Student: The target is large ribosomal subunit protein uL29 from Myxococcota.

Target sequence: MKPEDIRGNTVEELAVLEGDLRRRLWKARFDNHTNQLDDTSTIQKLRRDLARVKTILTERRVEAANKE

Starting minibinder sequence: SKEEKLAALIKEVEKSLPKKQVDLIKEFIERFQAKQKEKGGKLSHDESMELVAEIMERADEKYEAEMVAALAAAAKILNQ

Predicted complex (target, then binder):
């Protein structure tokens, strides 16, 4: 996913996306250990997307705290 | 035997994972065995992954790769 695609979501949508990406990463790792993962770059891609979502969530939570 | 393999797995993960994470692996083993008894057979890949996901929801994100590796190893032993 590109950063601009992620930033188009609300905080609530990003929280849901974070959970979904975490579960997809667990499944990709499990599939890799059972020799069922065809594309091993899937794990690195999911890690990158998850890191981007977490970074944006942190930025927005900090922004919200500063306005209060 | 399964018991010996599971004990060796636990001994190995205790070297690198905190007690909380090791306890989660032990819970996975117990729940996996309970589901096998209820079903009367091996768990499918999807059934195993469902239980993996339930355990991982409670795991420390810091140890996710190690935890999934341990759970996969345990599932393989239990489904032999």
């Amino acid at each position: 996913m590109k950063p601009e695609d992620i930033r188009g979501n609300t905080v609530e949508e990003l929280a849901v996306l974070e959970g979904d990406l975490r579960r997809r990463l667990w499944k990709a790792r499990f599939d890799n250990h059972t020799n069922q993962l065809d594309d091993t770059s899937t794990i690195q891609k999911l890690r990158r997307d998850l890191a981007r979502v977490k970074t944006i969530l942190t930025e927005r939570r900090v922004e919200a705290a500063n306005k209060e | 035997s399964k018991e010996e393999k599971l004990a060796a797995l636990i001994k190995e993960v205790e070297k690198s994972l905190p007690k909380k994470q090791v306890d989660l692996i032990k819970e996975f083993i117990e729940r996996f065995q309970a589901k096998q008894k209820e079903k009367g057979g091996k768990l499918s890949h999807d059934e195993s992954m469902e239980l993996v996901a339930e355990i991982m929801e409670r795991a420390d994100e810091k140890y996710e790769a190690e935890m999934v590796a341990a759970l996969a190893a345990a599932a393989k032993i239990l489904n032999q």

Tutor: The structures and binding outcomes here all come from prediction, not from measurement.

Student: The first step is A72G, in the binder's fourth helix, where A72 rests against the target's F30 and H33. Is this swap likely to strengthen binding?

Tutor: No, it probably weakens it greatly, so the starting design remains the baseline. G72 only grazes target F30, H33 and T34. The alanine methyl presumably fills a small space beside the rings, and glycine may also loosen the helix.

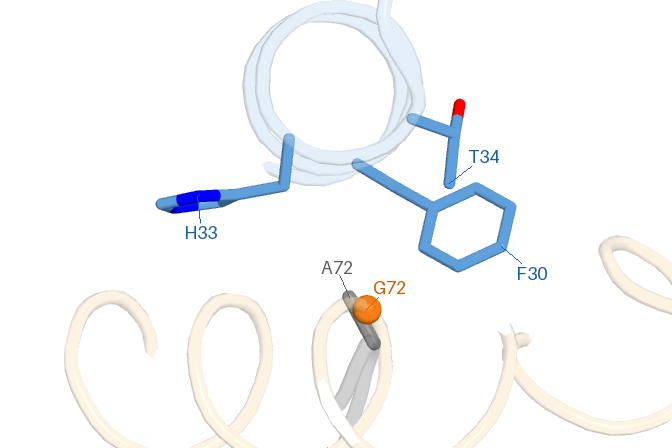
A72G near target F30, H33 and T34, with the old side chain in gray, the new in orange and target residues in blue. These views use one predicted model apiece and draw its polar contacts as dashes; some don't hold up in repeat predictions, and the text doesn't count them.

Student: Binder M56, in the third helix, touches target W26, and binder A65, in the fourth, touches target R29. Do M56V and A65Q together make the association less stable?

Tutor: Yes, it is predicted to become less stable, and neither swap is kept. Both new residues retain those partners, so the contacts don't explain the loss or show which swap causes it.

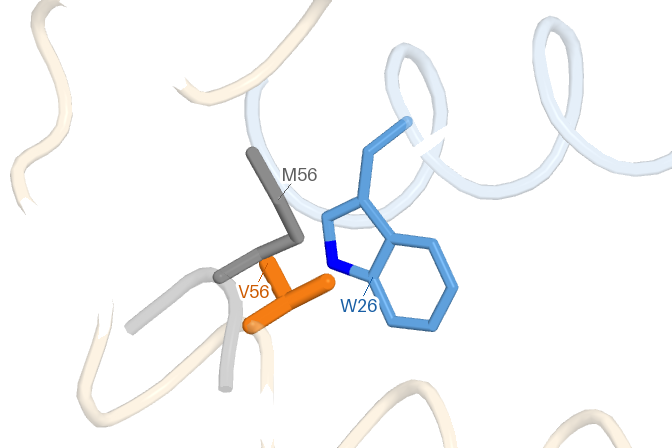
M56V beside target W26.

Student: Binder M49, in the third helix, lies against target W26, K27 and F30. What does M49F do to the strength of the complex?

Tutor: It strengthens the modelled complex, and F49 joins the baseline. The phenylalanine keeps those partners and also reaches target R23. Its broad, rigid ring probably suits a surface made of aromatic rings and the hydrocarbon stems of lysine and arginine.

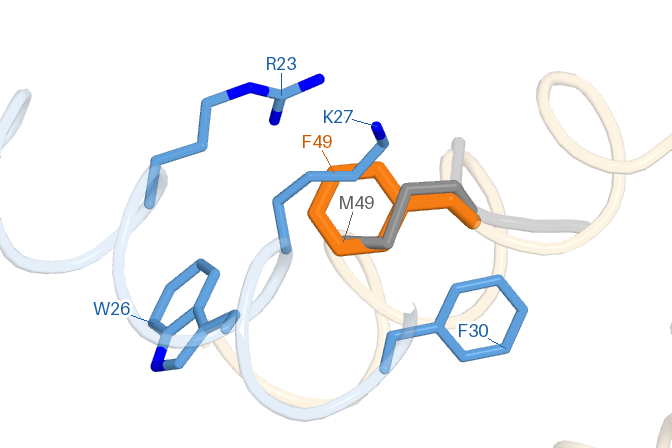
M49F among target R23, W26, K27 and F30.

Student: Binder M56 leans on target W26. Binder E64, in the fourth helix, touches and hydrogen-bonds to that ring, and forms a salt bridge with target R22. In short, what is the expected effect of M56A with E64M?

Tutor: Essentially none, so the baseline stands. Both new residues touch W26, but the polar bonds at 64 disappear, and binder E61 loses contact with target R22 and K54. Nonpolar contact from methionine may compensate, or the swaps may offset each other.

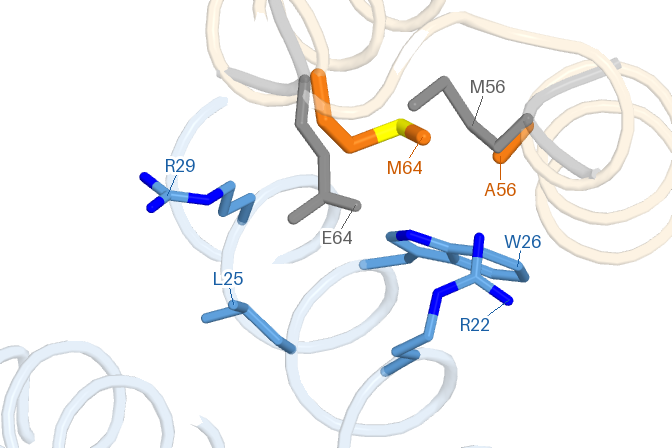
E64M and M56A with target R22, L25, W26 and R29.

Student: Binder E57, in the third helix, also touches target W26. What is the expected affinity change for E57R?

Tutor: None to speak of, and E57 stays. The arginine still meets W26 while bringing its positive charge near target R23. Flexible side chains and surrounding water may soften the repulsion.

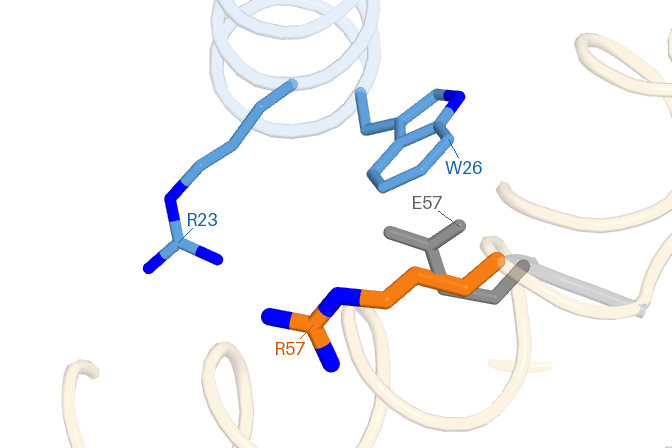
E57R beside target R23 and W26.

Student: Binder E50, in the third helix, makes a salt bridge with target R23, while binder V68, in the fourth, sits against target R29 and F30. Is E50Q with V68A likely to strengthen binding?

Tutor: No, it probably weakens it, and the pair is dropped. Q50 hardly reaches R23, and A68 keeps R29 but loses F30. Binder S48 picks up F30, while binder H45 and A65 part from target T34 and R29, respectively. The missing charge pair, the smaller nonpolar side chain or both could be responsible.

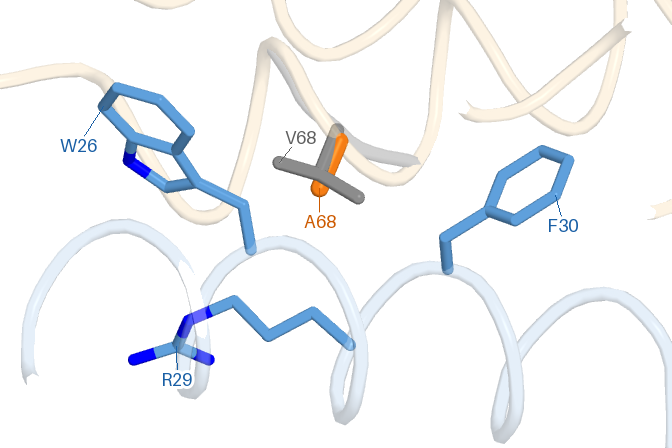
V68A with target W26, R29 and F30.

Student: Binder E64 still bonds to target R22 and W26. Does E64F alone make the association less stable?

Tutor: No, predicted stability is about the same, and the baseline is unchanged. F64 lies against both residues without the polar bonds. Binder V68 gains contact with W26 as binder A53 loses it. Packing by the ring seems able to stand in for the glutamate's bonds.

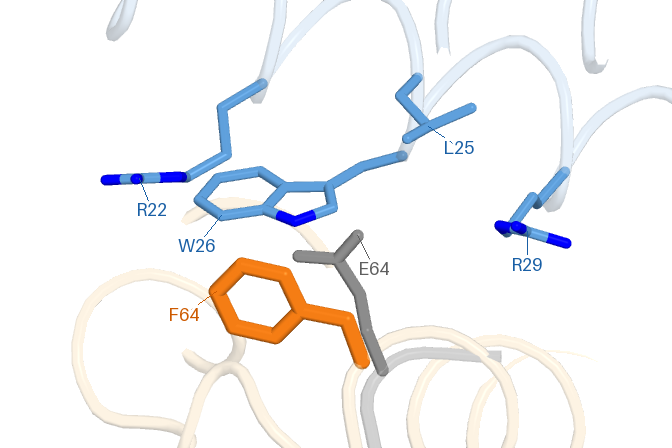
E64F with target R22, L25, W26 and R29.

Student: Binder F49 spans target R23, W26, K27 and F30. What does F49G do to the strength of the complex?

Tutor: It is predicted to weaken it, so F49 stays. Glycine merely brushes F30, and binder A53 loses W26. Binder S48 meets F30 and binder E57 pairs with R23, but these gains apparently cannot replace the surface the ring covers.

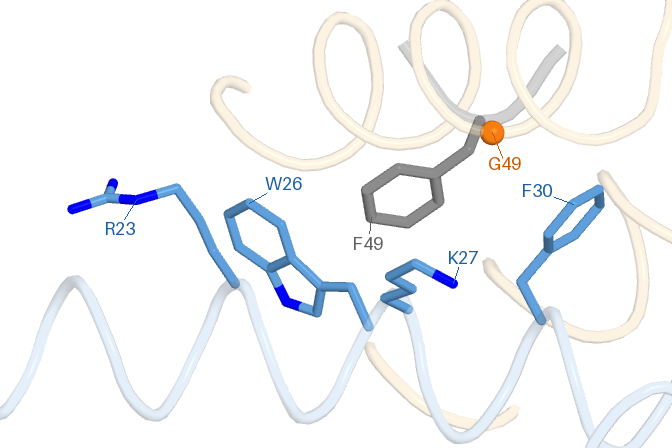
F49G among target R23, W26, K27 and F30.

Student: Back at binder V68, against target R29 and F30, what effect on binding should I expect from V68W?

Tutor: It is expected to diminish binding sharply, and valine is retained. W68 touches target W26, R29, F30 and H33, and hydrogen-bonds to the W26 backbone. However, binder F49 loses target R23, binder V52 loses F30 and binder A53 loses W26. The bulky ring probably makes its own contacts by prying its neighbours away.

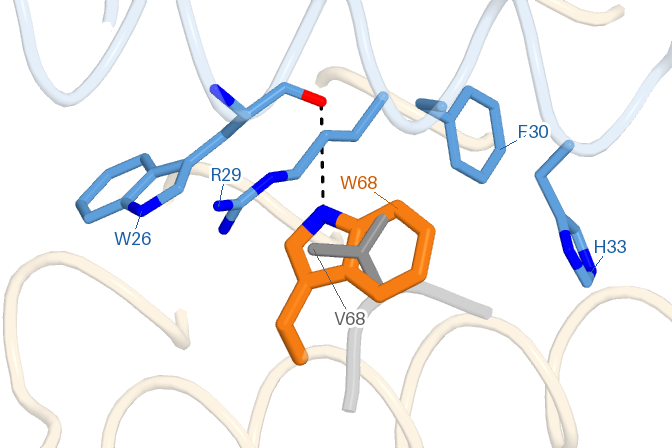
V68W with target W26, R29, F30 and H33.

Student: Binder A65 rests on target R29. What is the expected affinity change for A65V?

Tutor: Little or none, so the swap isn't adopted. Valine only skims R29, while binder E64 gains a salt bridge to that arginine and loses its hydrogen bond to target W26. These shifts may roughly cancel.

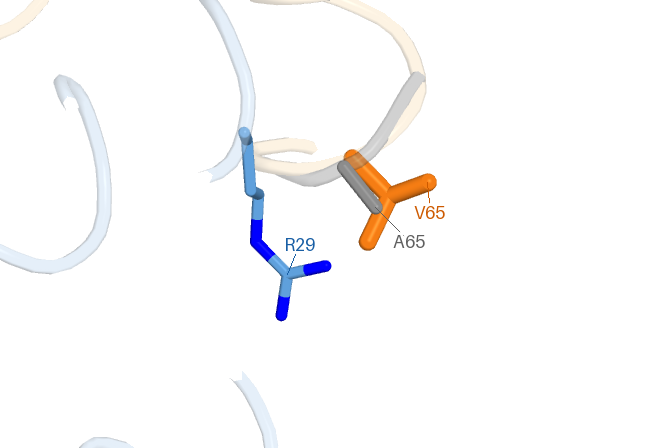
A65V beside target R29.

Student: Binder F49 covers target R23, W26, K27 and F30, and binder E64 bonds to target R22 and W26. Is F49L with E64I likely to strengthen binding?

Tutor: No, it probably weakens it a great deal, and the baseline holds. L49 reaches only K27 and F30, and I64 touches R22 and W26 without polar bonds. Binder E61 also loses a salt bridge to R22. Since other nonpolar residues are tolerated at 64, the lost ring at 49 is a plausible cause, but this step doesn't isolate it.

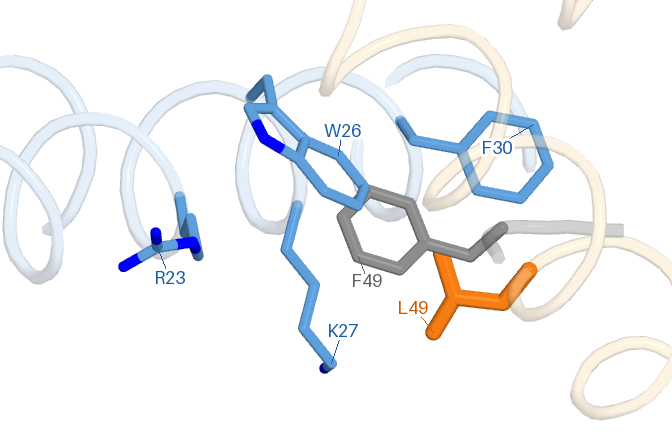
F49L among target R23, W26, K27 and F30.

Student: Binder D46, in the third helix, has no lasting contact with the target. Does D46E make the association less stable?

Tutor: No, computed stability is about the same, and D46 stays. Glutamate carries the same charge and likewise finds no steady partner, which probably explains the indifference.

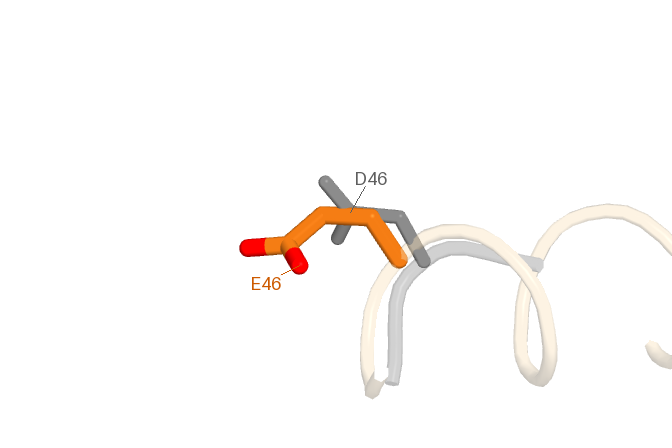
D46E, with no target residue close enough to be drawn.

Student: With binder E64 bonded to target R22 and W26, and binder A65 against target R29, what do E64D and A65P do to the strength of the complex?

Tutor: They are predicted to strengthen it, and both enter the baseline alongside F49. D64 keeps the salt bridge and hydrogen bond, and P65 still touches R29. Binder M56 and A59 gain backbone hydrogen bonds with R22, and binder V68 meets W26, although binder F49 loses target R23 and binder E61 loses its bridge to R22. The shorter acid may draw R22 toward the binder's backbone, and proline may steady the start of the fourth helix. Neither swap can be credited alone.

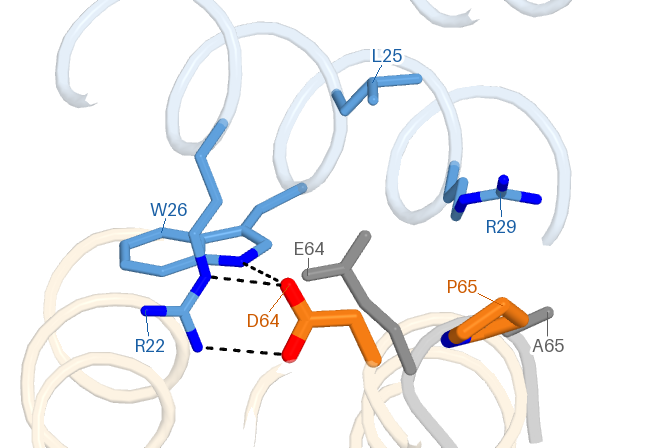
E64D and A65P with target R22, L25, W26 and R29.

Student: Binder A59, in the loop between the third and fourth helices, now has that backbone bond with target R22. Binder A69, in the fourth, touches target H33. Briefly, what is the expected effect of A59R with A69V?

Tutor: Binding is expected to fall steeply, so both alanines stay. The binder can't be placed reliably on the target, leaving no contacts to interpret. Arginine might repel R22, or valine might crowd H33, but both ideas are conjecture.

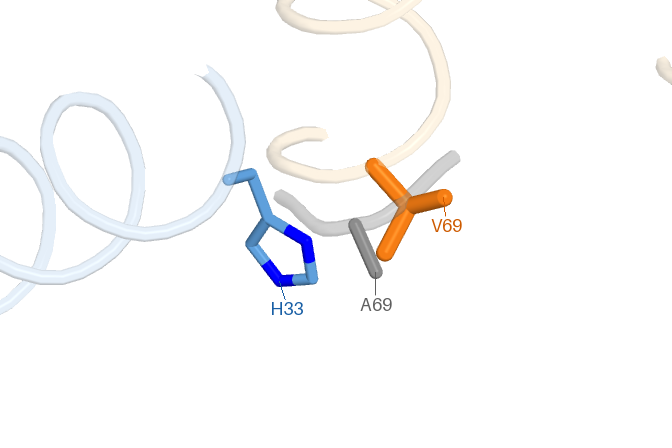
A69V beside target H33.

Student: Binder V52, in the third helix, sits against target F30. What is the expected affinity change for V52W?

Tutor: A large decrease, and the swap is discarded. Again, no dependable bound arrangement emerges. The space beside F30 may simply be too tight for tryptophan.

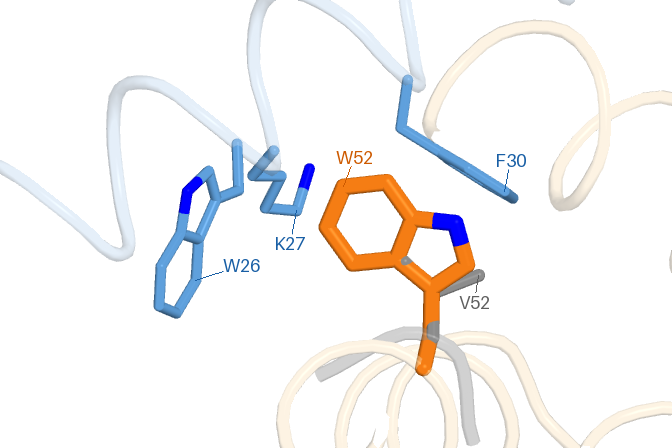
V52W with target W26, K27 and F30.

Student: Binder V68 now touches target W26, R29 and F30, while K76, further along the same binder helix, has no steady partner. Is V68W with K76T likely to strengthen binding?

Tutor: No, it probably weakens it severely, and neither is kept. W68 makes the same contacts as before, and T76 hydrogen-bonds to target H33. But binder A53 loses W26, and binder M56 and A59 lose their backbone bonds with target R22. Given the earlier result for V68W alone, crowding by tryptophan is the likelier cause.

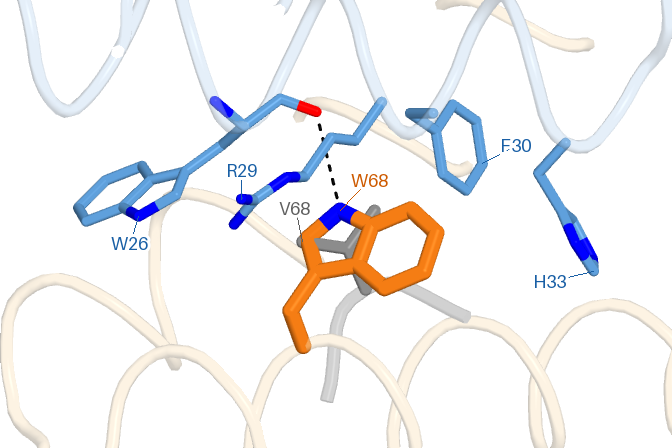
V68W beside target W26, R29, F30 and H33.

Student: Binder M56 touches target W26 and has a backbone bond with target R22, and binder K76 remains unpartnered. Does M56W with K76Q make the association less stable?

Tutor: Yes, far less stable in the prediction, so the baseline stands. W56 still touches W26 but loses the R22 bond, and binder A53 comes away from W26. Q76 hydrogen-bonds to the backbone of target H33. Extra bulk at 56 may disturb the fit, though the two swaps' effects can't be separated.

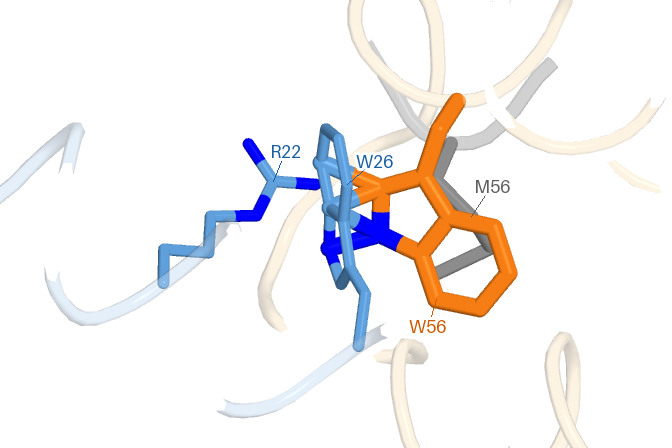
M56W beside target R22 and W26.

Student: Which design comes out best overall?

Tutor: The one carrying M49F, E64D and A65P. It is predicted to bind far better than the start, with a confidently modelled interface.

Final sequence: SKEEKLAALIKEVEKSLPKKQVDLIKEFIERFQAKQKEKGGKLSHDESFELVAEIMERADEKYDPEMVAALAAAAKILNQ

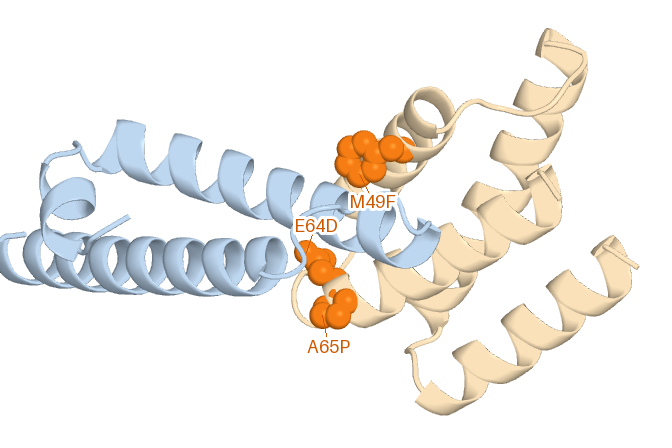
The whole final complex, with the target in pale blue, the binder in pale orange and the side chains changed by M49F, E64D and A65P as orange spheres.

Student: What does this target want from a binder?

Tutor: The predictions favor a close nonpolar fit around target W26 and F30. On the binder, that means an aromatic ring at 49, compact valines at 52 and 68, and small alanines at 53 and 72, with A69 against target H33. Binder H45 hydrogen-bonds to target D31 and binder E50 pairs with target R23, though no step isolates their value.

Around target R22 and R29, the predictions favor binder D64 and P65 together, accompanied by backbone bonds from binder M56 and A59 to R22. Position 64 also tolerates phenylalanine, and the swaps at binder 46 and 57 matter little.

They argue against glycine at binder 49 or 72 and tryptophan at 52 or 68. Tryptophan at 56, leucine at 49 and A59R with A69V are also suspect, on evidence from paired swaps only. Added bulk appears to help where it extends the packing without displacing its neighbours.